Q: Which sequences do we start from?

A: The target is a DUF6314 domain-containing protein from Alysiella: MLLGIQNRFRQITSLTFTSRSQAGSQMNWHMNGTGTVAVRETPQSLDFDETITLSNGRIAHDKKRWRFSGSQLYFDRFRNGDYEQIFEFAYQNGEWVLQKHYWCDPDDYHASLQIEPQLIVFTIYVHSSRKNECLRYEYVAK

The binder is a nanobody, numbered sequentially rather than by an antibody scheme: QVQLQESGGGLVQAGGSLRLSCAASGSILSGGYAGWYRQAPGKQREFVAISPILLSIYAGSVKGRFTISRDNAKNTVYLQMNSLEPEDTAVYYCNVRAGGDSYWGQGTQVTVSA

A model of the two together, with the target as the first chain:
Amino acid sequence: MLLGIQNRFRQITSLTFTSRSQAGSQMNWHMNGTGTVAVRETPQSLDFDETITLSNGRIAHDKKRWRFSGSQLYFDRFRNGDYEQIFEFAYQNGEWVLQKHYWCDPDDYHASLQIEPQLIVFTIYVHSSRKNECLRYEYVAK
Amino acid sequence: QVQLQESGGGLVQAGGSLRLSCAASGSILSGGYAGWYRQAPGKQREFVAISPILLSIYAGSVKGRFTISRDNAKNTVYLQMNSLEPEDTAVYYCNVRAGGDSYWGQGTQVTVSA
Repeated sequence: MLLGIQNRFRQITSLTFTSRSQAGSQMNWHMNGTGTVAVRETPQSLDFDETITLSNGRIAHDKKRWRFSGSQLYFDRFRNGDYEQIFEFAYQNGEWVLQKHYWCDPDDYHASLQIEPQLIVFTIYVHSSRKNECLRYEYVAK
Repeated sequence: QVQLQESGGGLVQAGGSLRLSCAASGSILSGGYAGWYRQAPGKQREFVAISPILLSIYAGSVKGRFTISRDNAKNTVYLQMNSLEPEDTAVYYCNVRAGGDSYWGQGTQVTVSA
């Protein structure tokens, strides 16, 4: 689905978030939440400002950037006053395929991106000697 | 030994801003995650903010006013506090969690006058 993917992201307004620590993790990070996405468009990107209310009453925030270039899709995360590229996906055989893991010592990050008719699913996996974590974002347009 | 040193506290009028810093010794931040807690006189220590993985988590009472960030190159975590209220008056503690261990600084005083 090359054409129209940017419009799908542009129309996102809400999300469901889950975080799960999987076998071998020392983190015990089991979180659920729902939230909103404020989408701001620049000439080169769609910037997501996410606010999530977690089931324990705490509030999570994140700033994500999506950049669209032909058959490639880049994911950036806001850090230290600027955006840093984390993932690159390429469209291959009807799927968006992660091109490279992201290394942030001591953690290895990889991700999947699934574009469904009514839902965009972005899943991030974190692995290290102490971490085995799955963060799942389900984005919905209204 | 792991040592945490907070700085940036002080006296500020309501509506003002402060930025707290927590310098960590060694490379403890690379293997763990950091947060901020606070304790007002006569009250229990309460959660303020934590930055575990690719997102930041806050107490509801500081929603939209506080921002946690970190600079791994300087082994430093920050708390930007905006729109301060007298109820934010407390000793603010940096906390770093690595493995099964939890490390605390000695605290920095923040006082918000009406």

All structures and binding effects here are computed, not measured.

Q: Where does the nanobody sit?

A: On a site made mostly of strands, edged by loops. Its CDR2 pairs backbone to backbone with target I59 and H61, and rests against target W29, Y109 and I124. Below, mutated positions belong to the nanobody and the residues they contact belong to the target.

Q: What does S30A/Y58L do?

A: S30 in CDR1 grazes D105 and P106, while Y58 in CDR2 makes a backbone hydrogen bond with I59 and lies against H61. The variant ranks far worse. It has no reliable pose, so its contacts cannot be read.

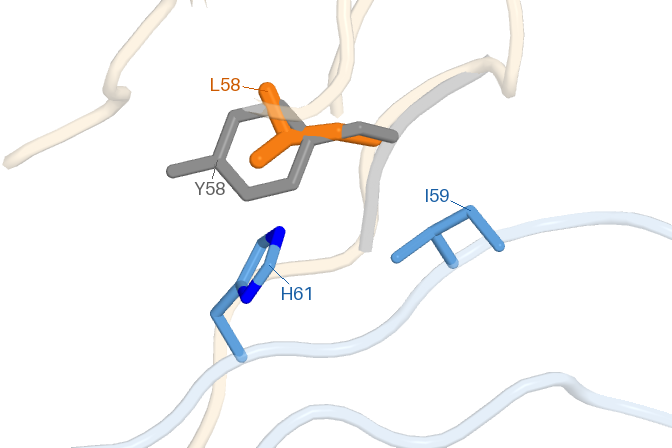
Y58L laid onto the incumbent's pose near target I59 and H61, with the old side chain gray, the new one orange and target residues blue. Throughout, dashed lines are the polar contacts of just the one model drawn; the text goes by what most predictions agree on, which may be fewer bonds.

Q: And G32L/Y58L?

A: G32 in CDR1 only brushes R130. Predicted affinity decreases sharply, again without a dependable pose. The shared loss of tyrosine is a suspect, though it is not isolated.

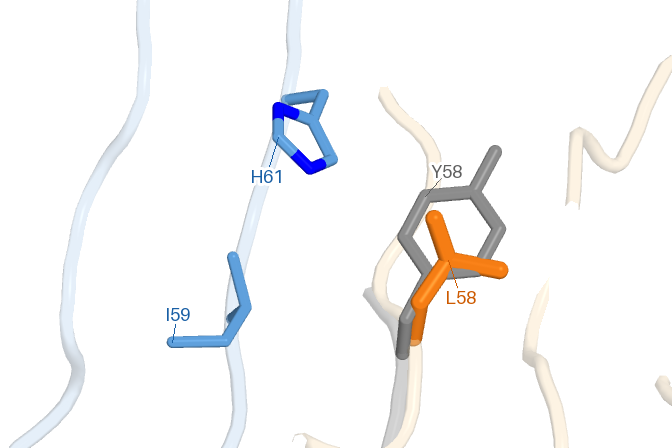
Y58L superimposed on the incumbent's pose, beside target I59 and H61.

Q: How about Y33W/G99L?

A: Y33 in CDR1 rests on W29, and G99 in CDR3 skims Q26 and R130. The pair is computed to be highly unfavorable. Both mutations add bulk, but the placement is too uncertain to demonstrate crowding.

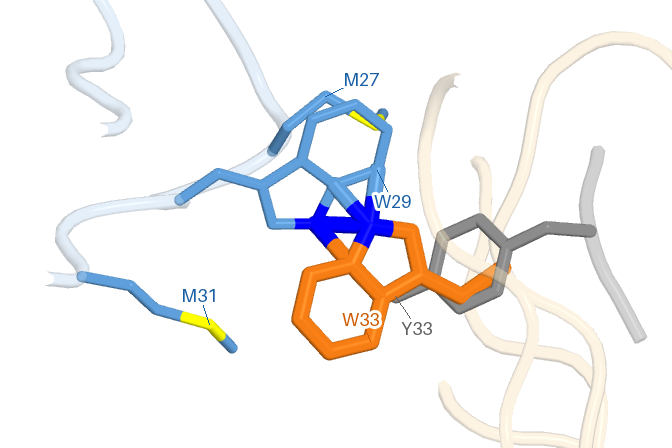
Y33W with target M27, W29 and M31.

Q: What happens with S30E/L54V?

A: Besides S30's light contact, this alters CDR2's L54, which lies against R77, Y109 and I124 and hydrogen-bonds to R77 through its backbone. The variant is far inferior by the score. No clear pose emerges, but valine may be too short for that patch.

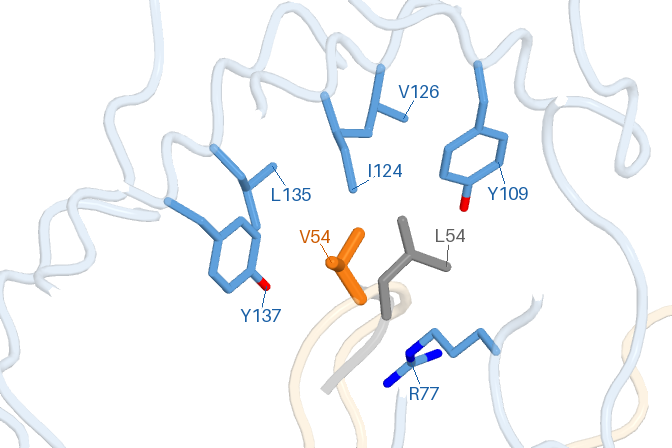
L54V among target R77, Y109, I124 and V126.

Q: And L55P/Y58R?

A: L55 in CDR2 contacts F17, A60 and D62, and Y58 lies on H61. The change is predicted to be strongly deleterious. The pose is unresolved; proline could distort the backbone leading into the strand pairing.

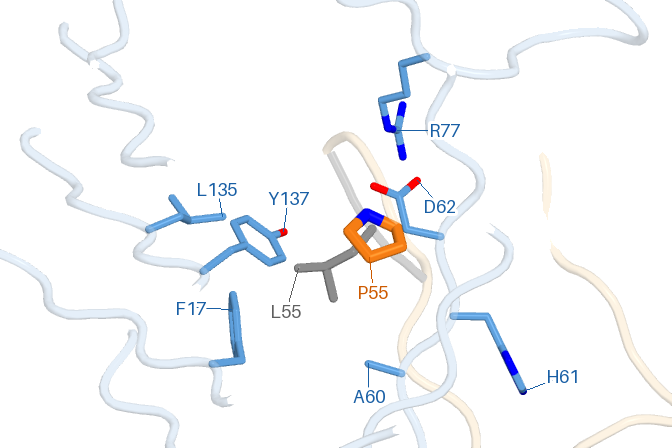
L55P laid onto the incumbent's pose near target F17, A60 and D62.

Q: What about L55G/S56V?

A: S56, next to L55, provides the backbone pairing with H61. This ranks much worse, with no trustworthy pose. Glycine removes the side chain that meets F17, a plausible cost.

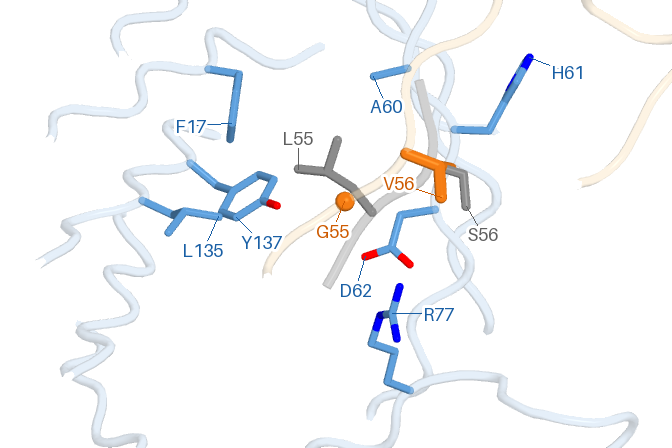
L55G/S56V on the incumbent's pose, with target F17, A60, H61 and D62.

Q: How does S30N/L54V fare?

A: It replaces the serine near P106 and the leucine on Y109 and I124. Predicted affinity drops steeply, and the placement is uncertain. A similar result with a different partner mutation casts suspicion on valine.

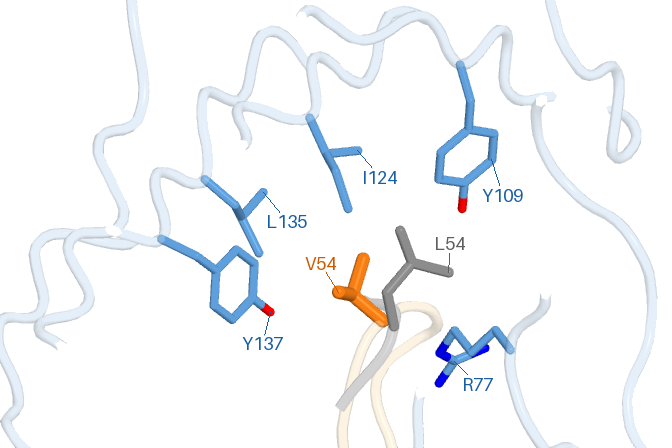
L54V beside target R77, Y109 and I124.

Q: And L55E/Y58A?

A: These remove the leucine on F17 and the ring on H61. The pair is computed to be very unfavorable. No firm pose results, though a carboxylate would seem ill suited beside F17 and acidic D62.

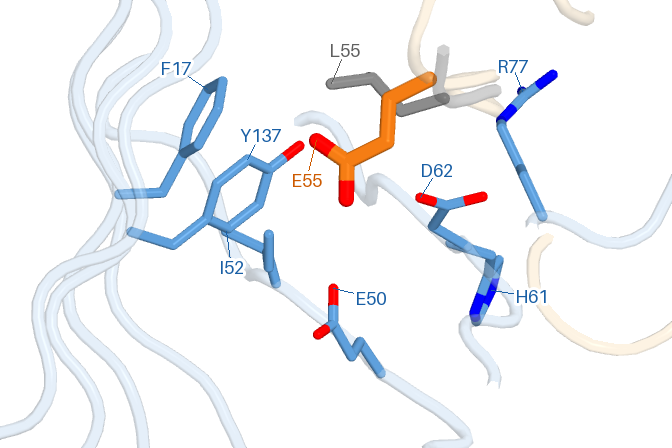
L55E laid onto the incumbent's pose near target F17, E50 and D62.

Q: What of G32H/Y58R?

A: G32 lies at the fringe by R130, and Y58 pairs with I59. The variant ranks far worse and lacks a credible pose, so the starting design remains the incumbent.

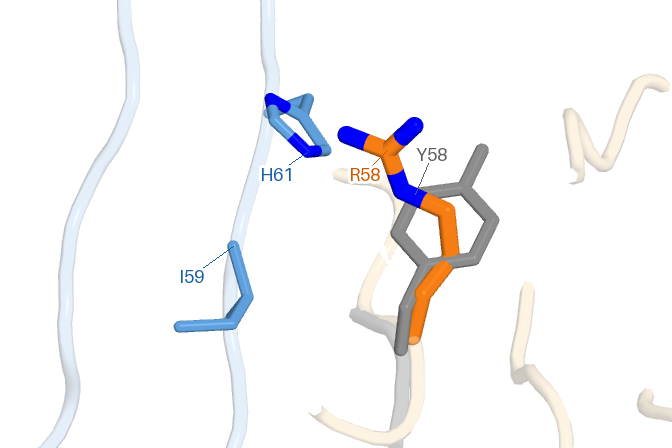
Y58R superimposed on the incumbent's pose, by target I59 and H61.

Q: What does P52I/A98N do?

A: P52 in CDR2 sits on W29, and A98 in CDR3 grazes R130. The variant is superior by the score and becomes the incumbent. Isoleucine keeps the W29 contact and asparagine hydrogen-bonds to R130, while nanobody L55 loses D62. The new bond may explain the gain, but neither mutation is tested alone.

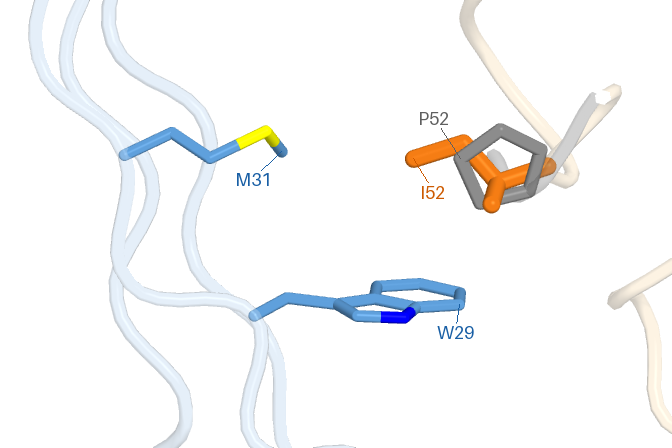
P52I against target W29 and M31.

Q: And I53L/L54F?

A: In the incumbent's CDR2, I53 contacts W29, Y109 and V126, while L54 contacts R77, Y109, I124 and L135. The pair is predicted to be roughly neutral and is not kept. L53 trades Y109 and V126 for L135, and F54 trades L135 for F75. Nanobody S30 gains contacts with P106 and K131, but Y58 loses its bond to I59, so gains and losses may cancel.

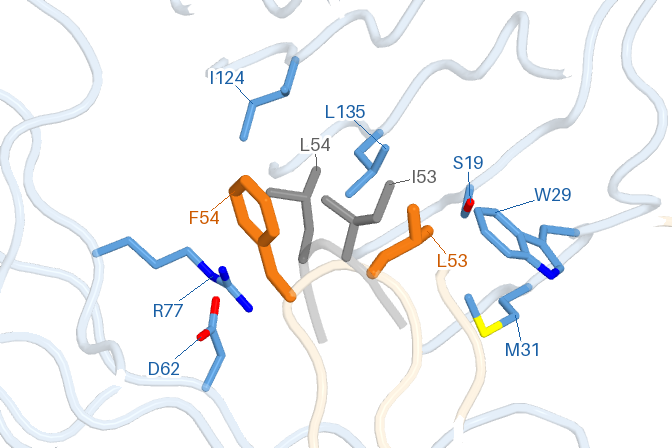
I53L/L54F with target W29, R77, I124 and L135.

Q: What about I52P/R97Y?

A: I52 rests on W29, and R97 in CDR3 has no consistent target contact. Predicted affinity decreases greatly. With no reliable pose, the cause is unclear.

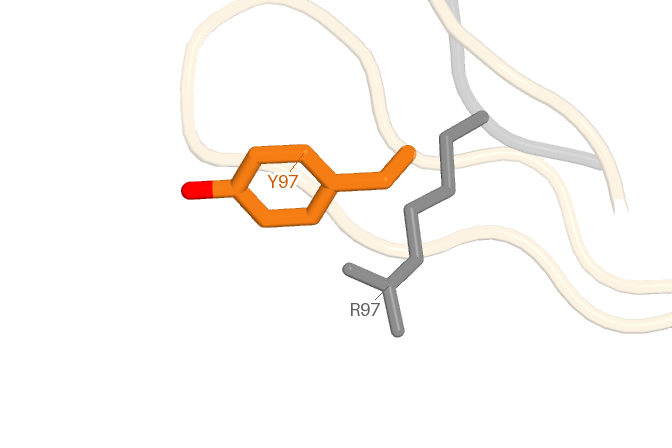
R97Y, with no target residue near enough to draw.

Q: And G31I/G99A?

A: G31 in CDR1 hydrogen-bonds to K131 through its backbone, and G99 brushes Q26, M27 and R130. The variant ranks worse. I31 loses that bond and A99 grazes only Q26, suggesting these loops may need glycine's small size or flexibility.

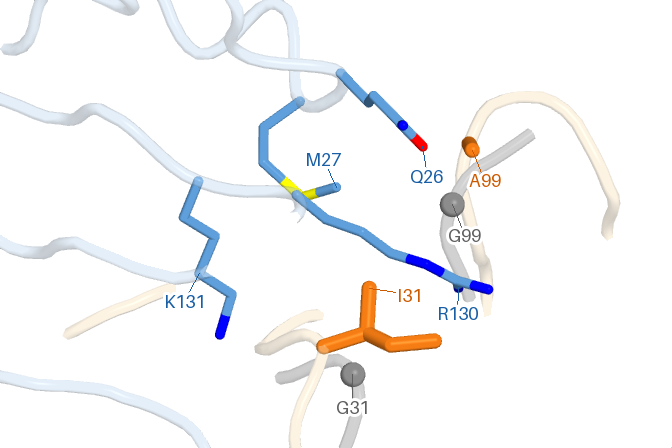
G31I/G99A near target Q26, M27, R130 and K131.

Q: How does L54M/Y58D do?

A: It changes the leucine on Y109, I124 and L135, and the tyrosine paired with I59. It is predicted to be strongly deleterious. M54 keeps most contacts except L135, D58 retains the pairing and hydrogen-bonds to H61, and nanobody K63 loses I59. These shifts hardly explain so large a drop.

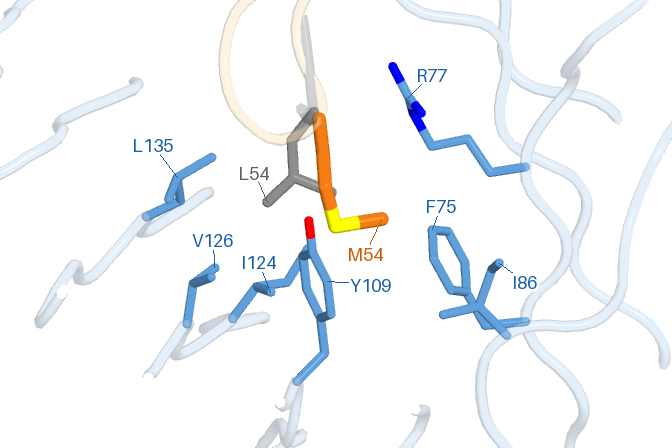
L54M among target R77, Y109, I124 and L135.

Q: And G32A/L54F?

A: G32 has no stable contact in the incumbent, and L54 occupies the patch around Y109. Predicted affinity increases greatly, and both mutations are carried forward. A32 grazes K131, while F54 gives up L135, reaches F75 and keeps the backbone bond to R77. Elsewhere, nanobody I50 gains W29 as I53 loses it, and N98 settles against R130.

A ring plausibly suits aromatic F75 and Y109. Since L54F was neutral alongside I53L, either that mutation masked a benefit or A32 contributes here.

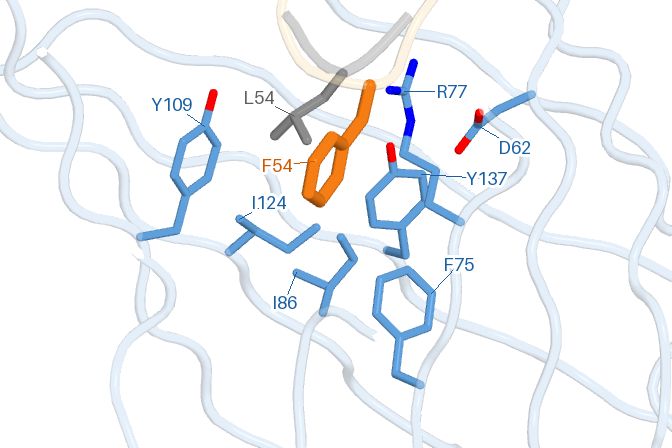
L54F with target F75, R77, Y109 and I124.

Q: What does I52P/R97Y do on this incumbent?

A: I52 now contacts W29 and M31, and R97 lies against W29. The pair is computed to be favorable and is kept. P52 retains W29, while Y97 rests on M27 and W29 and hydrogen-bonds to M27's backbone. Nanobody D101 loses a salt bridge with R130.

The same pair ranked far worse before G32A/L54F. Those mutations may have brought position 97 within reach of W29, where a ring can be useful.

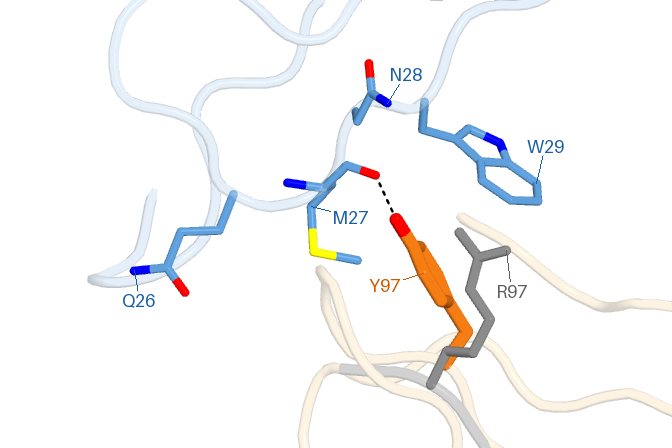
R97Y beside target Q26, M27, N28 and W29.

Q: Which design ranks best overall?

A: The one carrying G32A/L54F/R97Y/A98N, with proline restored at 52. It ranks far better than the start, and its interface is predicted with confidence: QVQLQESGGGLVQAGGSLRLSCAASGSILSGAYAGWYRQAPGKQREFVAISPIFLSIYAGSVKGRFTISRDNAKNTVYLQMNSLEPEDTAVYYCNVYNGGDSYWGQGTQVTVSA

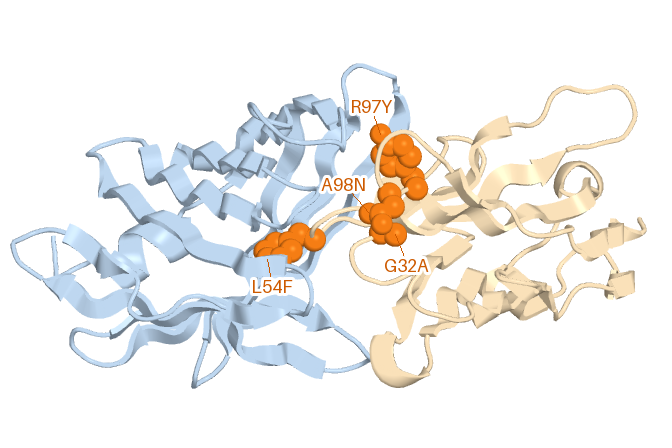
The whole complex, with the target pale blue, the nanobody pale orange and side chains that differ from the start as orange spheres.

Q: What does this target want from a binder?

A: The predictions favor a CDR2 that pairs with target I59 and H61 through Y58 and S56, with hydrophobic side chains alongside. Nanobody I53 covers target V126 and L135, F54 meets F75, Y109 and I124, and L55 rests on F17.

They also favor surrounding target W29 with nanobody Y33, I50, P52 and, given A32 and F54, Y97. At the loop edge, nanobody G31 and polar N98 hydrogen-bond to target K131 and R130, respectively.

They disfavor variants that replace nanobody Y58 or L55, put valine at 54, or enlarge G31 or G99. All these mutations came in pairs, so individual blame is uncertain, and a pair's predicted effect can reverse when the rest of the binder changes.